# Redesigning an antibody against a DUF469 protein

The target is a DUF469 domain-containing protein from Uliginosibacterium.

Target sequence: MTNRPVPSATWLHRLNPRQRKKLRVGEYRETGFELRLVFSEALDARAYMPVWEGLRACAREEGLMLVGLGGQLPLSETDAFVCSEGPGTVREEARQAVLDWLKTQVSVREVEAGPLKDAWYGW

Starting antibody Fv, numbered sequentially along each chain: VH: QVQLQESGPGLVKPSQTLSLTCTVSGGSILGLFRSWSWIRQPPGKGLEWIGVINSGGSTDYSPSLKSRVSISWDTSKNQFSLKLSSVTPADTAVYYCARVDTFSGKARVDYWGQGTMVTVSS VL: QSALTQPPSVSGTPGQSVTISCAGANNDIGGDNDVSWYQQLPGTAPKLMIYKDSKRASGIPDRFSGSKSGNTASLTISGLQAEDEADYYCASSAGSDIVVFGTGTKLTVL

Structure prediction before any mutation:
């Protein structure tokens, strides 16, 4: 995945609303956060499935979607990028709800979450 | 716990292709913020970055080795591999496989294999 | 992509503080680049000590600290101990998945 530099403010001011929507900039920018899970032990399919399904259900309740959560089983850690389902920014309350849900999971030893960042640019 | 283990022949003749495999355990080779690298160290010398395969399968190589090096992976086996063609005694080194982490920051090498000594000699 | 320059060797006595420098050509260290530091004990693989210029990796004692100013990064080891005798490497990354290593510094504890 190649880096897409952050667009300049001068360039953004020259765009109309339709162009900003198409390019996902300005008022149409999309945000998300990085998520890293470390498990207390490497999980087989039976142990991982409830975490996978539960996390996706929790995210959906908050209007979020996830990219990632993959890996070869047995799995000791996994990464995701969590973003809004559809256009818009991730609310901090939604981010916290996901983190709070993960704290209830006995199989999850550690959760790291990155700050909210642009989903498309500055990568 | 993520672990990396190098495997392959320790002795290679000049002009042949050096071929090494890294087996990753305790974690997946398919991670969003992870890349997989080969790094070598000639005896008594410093670390030399060889190249990397990223989460999307794209590669990048050291300019000095680019014409002779290929990095690939077999995701079904959770492995990635190095091939270095047309070797000479100057390619004698300890070869490390490594994980590159880009979570919350720029690239750094957070896990290293134990290294495997490869000697290029007649 | 030139290697980052480090002094070939540094020495100190137990309890002393020592600093290892890491310098890049033109912006190799400065700006948006992250610096990381690695310890290589004799006969072993390197180990990540510091990343993002100054953040300690998990399990690394706080007597190891990193800093960056201009196009120079520094690793400081305070309260020097015999087991700190090792080779130390800096590395720089501008982004993506490419890492450029420094030339290495042998630390001797006298």
């Amino acid at each position: 995945m190649t880096n897409r530099p952050v667009p300049s403010a001068t360039w953004l001011h020259r765009l109309n609303p339709r162009q900003r929507k198409k390019l996902r900039v300005g008022e149409y920018r999309e945000t998300g956060f990085e998520l890293r899970l470390v498990f207390s032990e490497a999980l087989d399919a039976r142990a991982y499935m409830p975490v996978w399904e539960g996390l996706r259900a929790c995210a959906r309740e908050e209007g979020l979607m996830l990219v990632g959560l993959g890996g070869q089983l047995p799995l000791s850690e996994t990464d995701a990028f969590v973003c809004s389902e559809g256009p818009g920014t991730v609310r901090e309350e939604a981010r916290q709800a996901v983190l709070d849900w993960l704290k209830t999971q006995v199989s999850v030893r550690e959760v790291e979450a990155g700050p909210l960042k642009d989903a498309w640019y500055g990568w | 716990q993520v672990q990396l283990q190098e495997s392959g022949p320790g002795l290679v003749k000049p002009s042949q292709t050096l071929s090494l495999t890294c087996t990753v355990s305790g974690g997946s080779i398919l991670g969003l913020f992870r890349s997989w690298s080969w790094i070598r160290q000639p005896p008594g010398k410093g670390l030399e970055w060889i190249g990397v395969i990223n989460s999307g399968g794209s590669t990048d190589y050291s300019p000095s080795l680019k014409s002779r090096v290929s990095i690939s992976w077999d995701t079904s086996k959770n492995q990635f591999s190095l091939k270095l063609s047309s070797v000479t005694p100057a390619d004698t080194a300890v070869y490390y496989c490594a994980r590159v982490d880009t979570f919350s920051g720029k690239a750094r090498v957070d896990y290293w294999g134990q290294g495997t000594m490869v000697t290029v000699s007649s | 992509q030139s290697a980052l320059t480090q002094p070939p060797s540094v020495s100190g006595t137990p309890g002393q503080s020592v600093t290892i420098s890491c310098a890049g050509a033109n912006n190799d260290i400065g700006g948006d680049n992250d610096v990381s530091w690695y310890q290589q004990l004799p006969g072993t693989a390197p180990k990540l000590m510091i990343y993002k210029d100054s953040k300690r990796a998990s399990g690394i004692p706080d007597r190891f600290s990193g800093s960056k100013s201009g196009n120079t990064a520094s690793l400081t080891i305070s309260g020097l101990q015999a087991e700190d005798e090792a080779d130390y490497y800096c590395a720089s990354s501008a982004g993506s998945d490419i890492v450029v290593f420094g030339t290495g510094t042998k630390l001797t504890v006298l």

All structures here are predicted, and every verdict on binding is computed from them rather than measured.

## Round 1

Heavy Gly31 goes to Leu in CDR-H1, and light Asp32 to Tyr in CDR-L1. Neither original residue has a steady target contact.

Predicted affinity increases sharply, and this variant becomes the parent, the design on which further replacements are made. Heavy Leu31 lies against target Glu77, Thr78 and Asp79, while heavy Leu32 and Phe33 gain backbone hydrogen bonds to target Asp79. Light Tyr32 makes no steady contact, so a better-seated CDR-H1 is the likelier explanation.

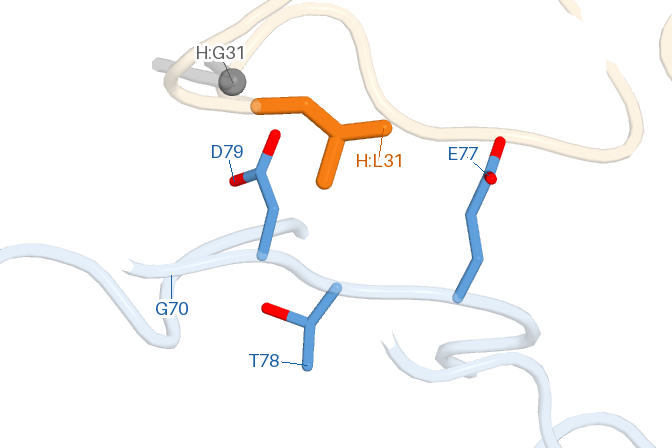
Heavy Gly31 to Leu, with the old side chain gray, the new one orange, and target Gly70, Glu77, Thr78 and Asp79 blue. The close-ups each come from a single predicted structure, whose polar contacts are dashed; the description keeps to bonds found in a majority of the models.

## Round 2

Heavy Asp101, which forms a salt bridge from CDR-H3 to target Arg36, changes to His.

The result is a large decrease in predicted affinity, so the parent stays. Histidine only grazes target Arg36 and Glu112. The salt bridge is gone and two CDR-H1 contacts lapse, suggesting that the bulkier ring fits poorly and shifts the antibody.

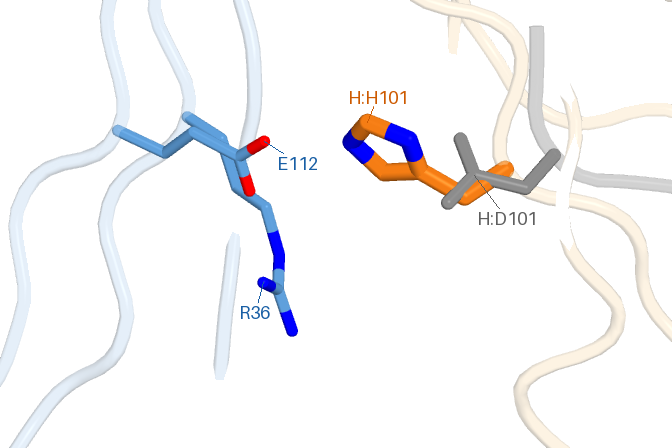
Heavy Asp101 to His, with target Arg36 and Glu112.

## Round 3

Heavy Leu31 goes to Asp and heavy Phe103 to His. The leucine rests on target residues 77 to 79, and the CDR-H3 phenylalanine on target Glu34, Leu35, Arg36, Glu112 and Ala113.

Predicted affinity decreases steeply, and no reliable pose emerges. Aspartate would bring negative charge to two target acids, and histidine offers a smaller, more polar ring. Either could be responsible.

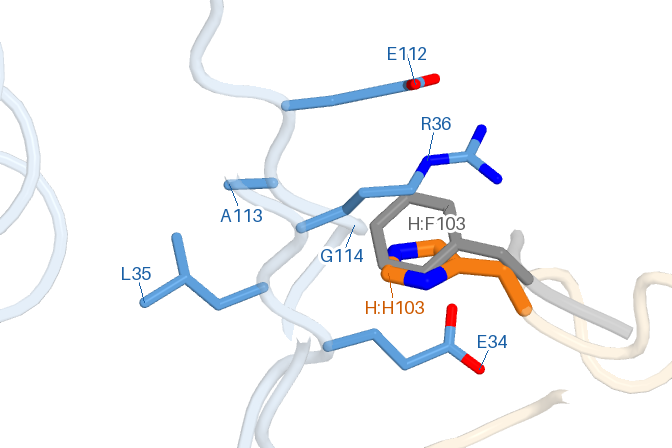
Heavy Phe103 to His, laid onto the parent's pose, with target Glu34, Leu35, Arg36 and Glu112.

## Round 4

Light Tyr32, which has no steady hold on the target, changes to Ala.

Predicted affinity is essentially unchanged, and the parent keeps tyrosine. Alanine makes no steady contact either. The ring appears dispensable at this stage, which supports heavy Leu31 as the main source of the gain in round 1.

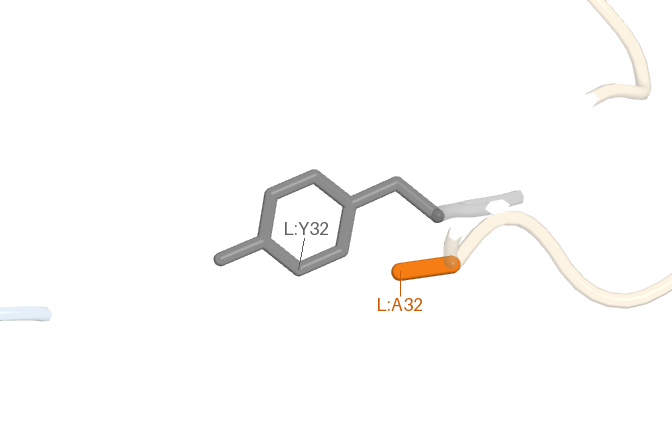
Light Tyr32 to Ala, with the old binder laid onto the new pose and no target residue close enough to draw.

## Round 5

Heavy Ser104 goes to Thr, and light Ser96 in CDR-L3 to Tyr. The heavy serine has a backbone hydrogen bond with target Glu34, while the light serine just brushes target Asn3.

Predicted affinity increases, making this the new parent. Heavy Thr104 keeps the bond and adds packing against target Glu34. Light Tyr96 reaches target Met1 and Trp123, and light Tyr32 now meets target Asn3. The added packing may outweigh the salt bridges lost by heavy Arg34 and Asp101, though neither replacement can claim sole credit.

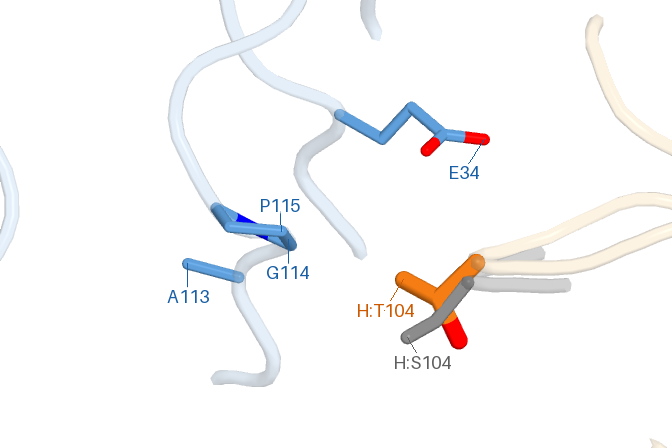
Heavy Ser104 to Thr, with target Glu34, Ala113, Gly114 and Pro115.

## Round 6

Heavy Leu32 changes to Arg and heavy Lys106 to Val. The leucine sits against target Ala80 and has a backbone hydrogen bond with target Asp79. The lysine, in CDR-H3, bonds to the backbone of target Gly122.

This pair decreases predicted affinity greatly and leaves no dependable pose. Arginine would push a charge into a nonpolar contact, and valine cannot supply lysine's side-chain hydrogen bond, so both may contribute.

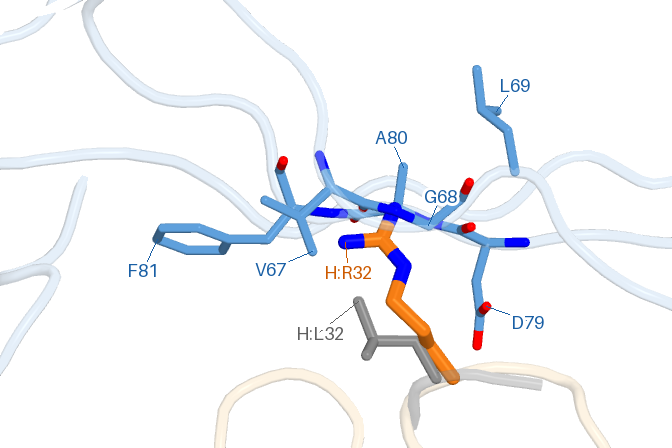
Heavy Leu32 to Arg, laid onto the parent's pose, with target Val67, Asp79, Ala80 and Phe81.

## Round 7

Heavy Thr104 goes to Ser and light Tyr96 to Ala. The threonine packs and bonds with target Glu34, and the tyrosine touches target Met1 and Trp123.

Predicted affinity decreases, so both parent residues remain. Serine preserves only the backbone bond, and alanine has no steady contact. The salt bridges of heavy Arg34 and Asp101 return, but apparently cannot make up for the lost packing.

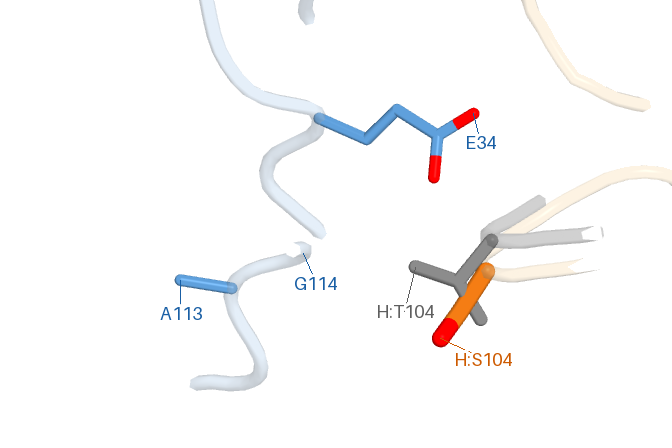
Heavy Thr104 to Ser, with target Glu34, Ala113 and Gly114.

## Round 8

Light Asp28, a CDR-L1 residue without steady target contacts, changes to Asn.

Predicted affinity holds about level, and the replacement is not kept. Asparagine also stays clear of the target. The same two heavy-chain salt bridges reappear without benefit, suggesting that they count for little.

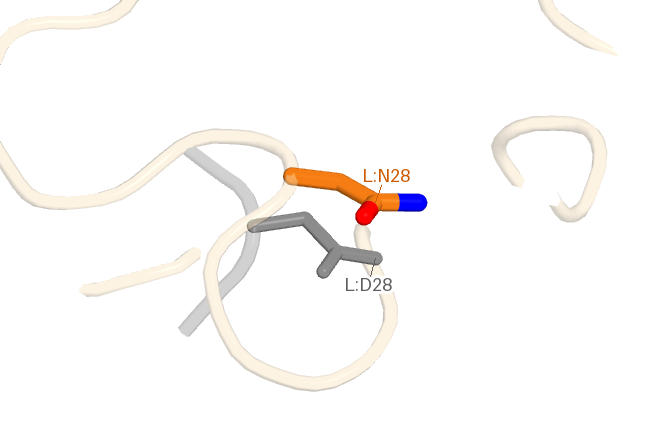
Light Asp28 to Asn, with no target residue close enough to draw.

## Round 9

Heavy Leu31 goes to Pro and heavy Leu32 to Glu. The first lies on target Glu77 and Thr78, while the second touches target Ala80 and bonds through the backbone with target Asp79.

A large decrease in predicted affinity follows, with no trustworthy pose. Proline may distort the loop, while glutamate would put a charge on nonpolar surface beside an acidic residue.

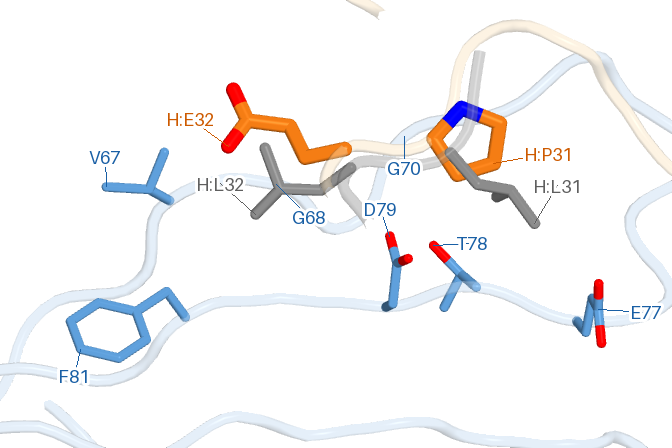
Heavy Leu31 to Pro and Leu32 to Glu, laid onto the parent's pose, with target Val67, Glu77, Thr78 and Asp79.

## Round 10

Heavy Asp101, which has no steady target contact in the current parent, changes to Ser.

Predicted affinity increases, and serine is carried forward. It makes no steady contact itself, but heavy Leu32 regains target Val67, and heavy Arg34 takes over from heavy Arg99 in pairing with target Glu77. The contacts do not clearly explain the gain. Taken with round 2, it suggests that small size matters more here than negative charge.

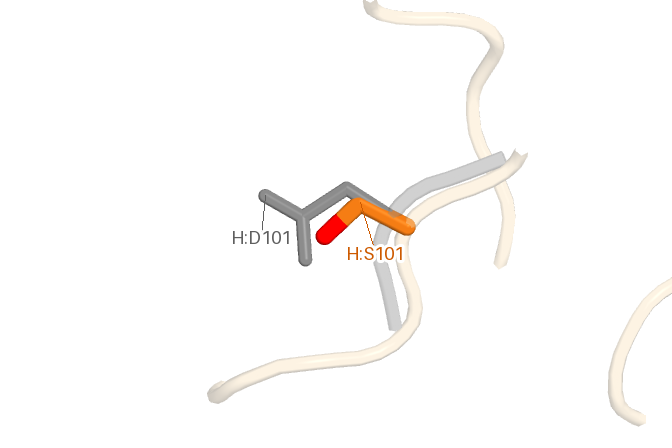
Heavy Asp101 to Ser, with no target residue close enough to draw.

## Round 11

Heavy Phe33 goes to Tyr and light Tyr32 to Asp. The phenylalanine nestles among target Glu34, Asp79, Ala80, Phe81 and Trp123. Light Tyr32 by now touches target Asn3, Pro5, Gly122 and Trp123, hydrogen-bonding to the backbone of the last two.

Predicted affinity decreases sharply. Heavy Tyr33 loses target Ala80 and Phe81, and light Asp32 has no steady contact at all. Either loss of aromatic packing could explain the result.

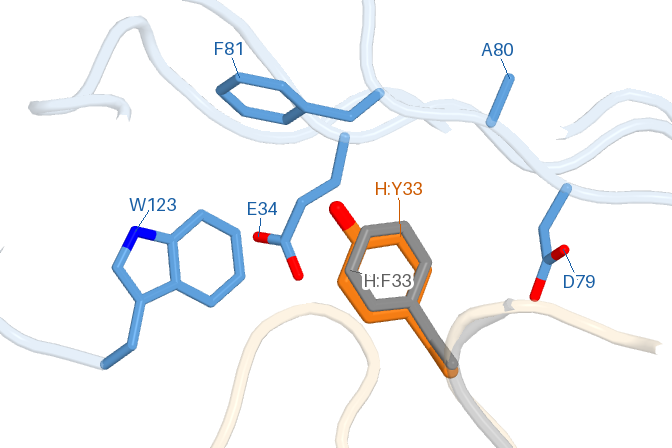
Heavy Phe33 to Tyr, with target Glu34, Asp79, Ala80, Phe81 and Trp123.

## Round 12

Heavy Leu32 and Phe33 both change to Lys. Together they cover target Val67, Ala80, Phe81 and neighboring residues, and each has a backbone hydrogen bond with target Asp79.

The variant shows a steep decrease in predicted affinity and cannot be placed with confidence. Although target acids lie nearby, two charged side chains are probably poor substitutes on this hydrophobic patch.

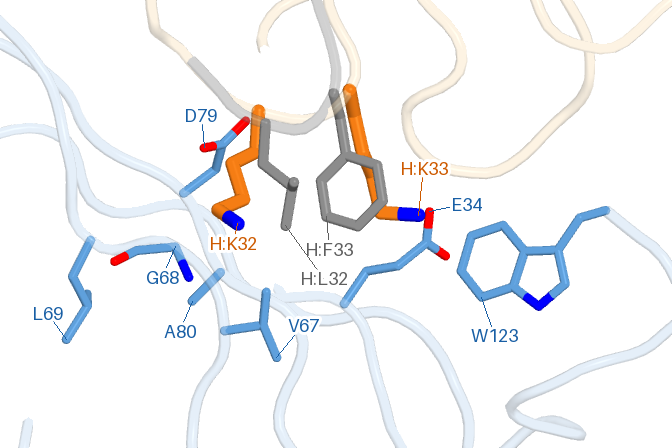
Heavy Leu32 and Phe33 to Lys, laid onto the parent's pose, with target Glu34, Val67, Ala80 and Trp123.

## Round 13

Heavy Ser28 in CDR-H1 goes to Glu, and heavy Leu32 to Gln. The serine touches target Gly71 and bonds to the backbone of target Gln72. The leucine packs against target Val67 and Ala80.

Predicted affinity decreases greatly, again without a reliable pose. Glutamate may be too long for serine's close backbone contact, and even uncharged glutamine may be too polar for leucine's place.

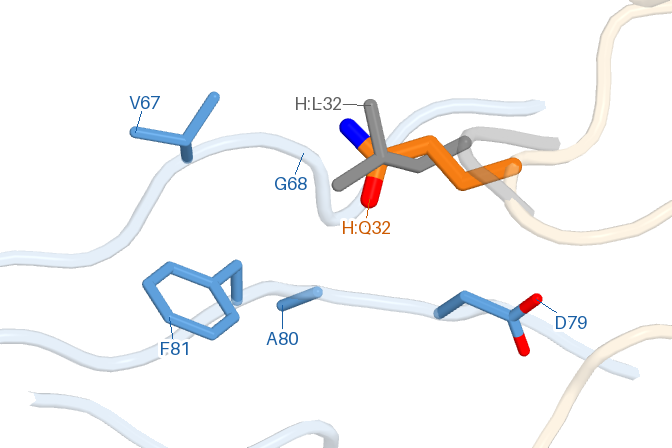
Heavy Leu32 to Gln, with target Val67, Asp79, Ala80 and Phe81.

## Round 14

Heavy Ser28 changes to Gly and heavy Phe103 to Leu. The serine contacts target Gly71 and Gln72, while the phenylalanine spans target Glu34, Leu35, Arg36 and Glu112.

Together they cause a large decrease in predicted affinity. Glycine loses the hydrogen bond and only skims target Gln72, and leucine no longer reaches target Leu35. New contacts from heavy Leu30, Leu31 and Asn78 apparently do not compensate.

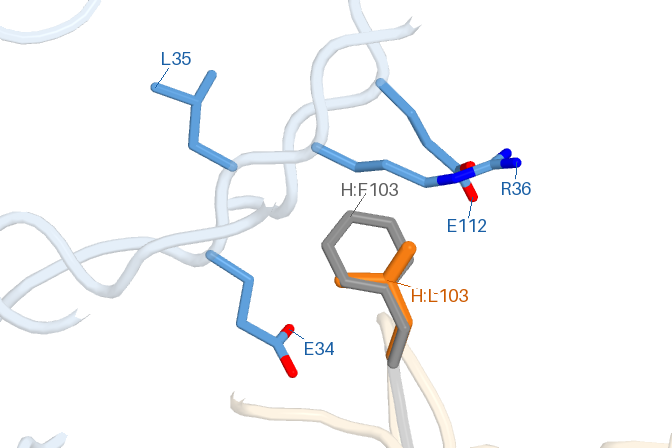
Heavy Phe103 to Leu, with target Glu34, Leu35, Arg36 and Glu112.

## Round 15

Heavy Phe33, whose contacts include target Ala80, Phe81 and Trp123, goes to Tyr on its own.

Predicted affinity decreases sharply. Tyrosine keeps most contacts but again loses target Phe81, probably because its hydroxyl prevents the ring from settling as before. This replacement alone could account for round 11, so the cost of light Asp32 remains unknown.

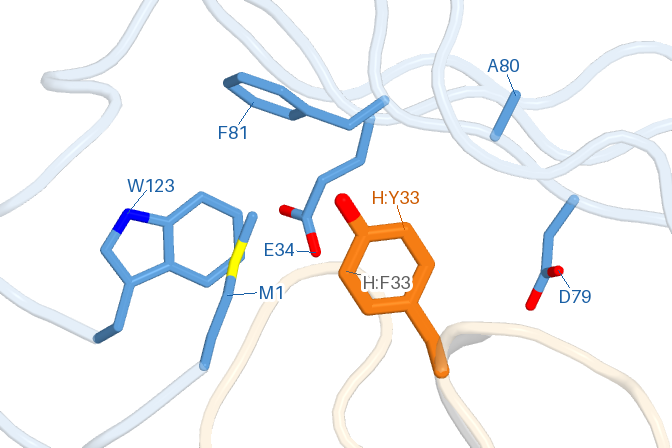
Heavy Phe33 to Tyr, with target Glu34, Asp79, Phe81 and Trp123.

## Round 16

Heavy Phe103 changes to Leu and light Asn33 to Phe. Heavy Phe103 lies across target residues 34 to 36 and Glu112, and the CDR-L1 asparagine hydrogen-bonds to target Asn3.

Once more, the decrease in predicted affinity is large. Leucine misses target Leu35, and light Phe33 finds no steady contact. Round 14 shares both this leucine and the lost bond to target Asn3, so the two effects cannot be separated.

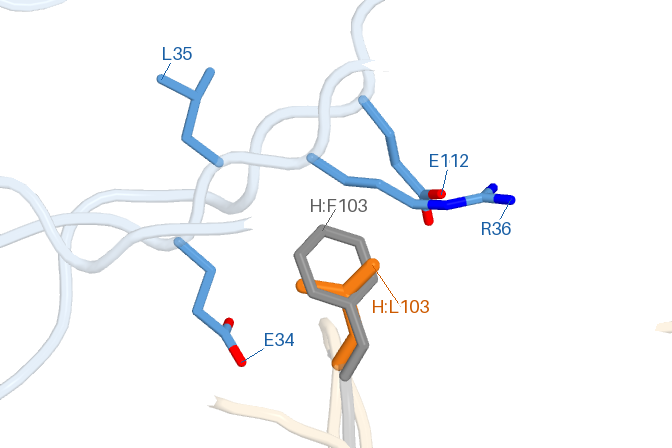
Heavy Phe103 to Leu, with target Glu34, Leu35, Arg36 and Glu112.

## The final design and what the target wants

The best design comes from round 10 and carries heavy Leu31, Ser101 and Thr104 with light Tyr32 and Tyr96. Its modelled interface is confident, and its predicted affinity is far above that of the starting antibody.

Final sequence: VH: QVQLQESGPGLVKPSQTLSLTCTVSGGSILLLFRSWSWIRQPPGKGLEWIGVINSGGSTDYSPSLKSRVSISWDTSKNQFSLKLSSVTPADTAVYYCARVSTFTGKARVDYWGQGTMVTVSS VL: QSALTQPPSVSGTPGQSVTISCAGANNDIGGYNDVSWYQQLPGTAPKLMIYKDSKRASGIPDRFSGSKSGNTASLTISGLQAEDEADYYCASSAGYDIVVFGTGTKLTVL

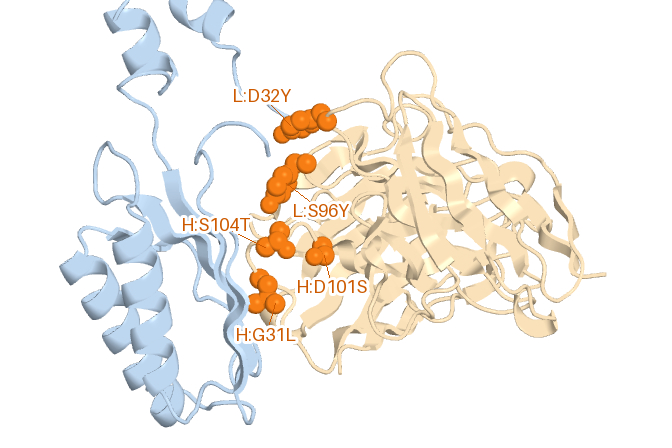
The final complex, with the target pale blue, the antibody pale orange, and side chains that differ from the start as orange spheres.

The predictions favor a hydrophobic CDR-H1: heavy Leu31 on target Glu77 and Thr78, heavy Leu32 on target Val67 and Ala80, and heavy Phe33 against target Phe81 and Trp123, with backbone bonds to target Asp79. Beside them, small, polar heavy Ser28 suits the backbone of target Gln72.

In CDR-H3 they favor a small residue at heavy 101, phenylalanine at heavy 103 across target residues 34 to 36, and threonine at heavy 104. Light Tyr32, Asn33 and Tyr96, with heavy Lys106, engage the target's two termini, although their individual contributions are unresolved.

The clearest things to avoid, by these predictions, are tyrosine at heavy 33 and histidine at heavy 101. Charged or polar side chains at heavy 31 to 33 and smaller ones at heavy 103 also fare badly, though only in paired replacements. Overall, the models favor close packing and backbone hydrogen bonds over additional salt bridges.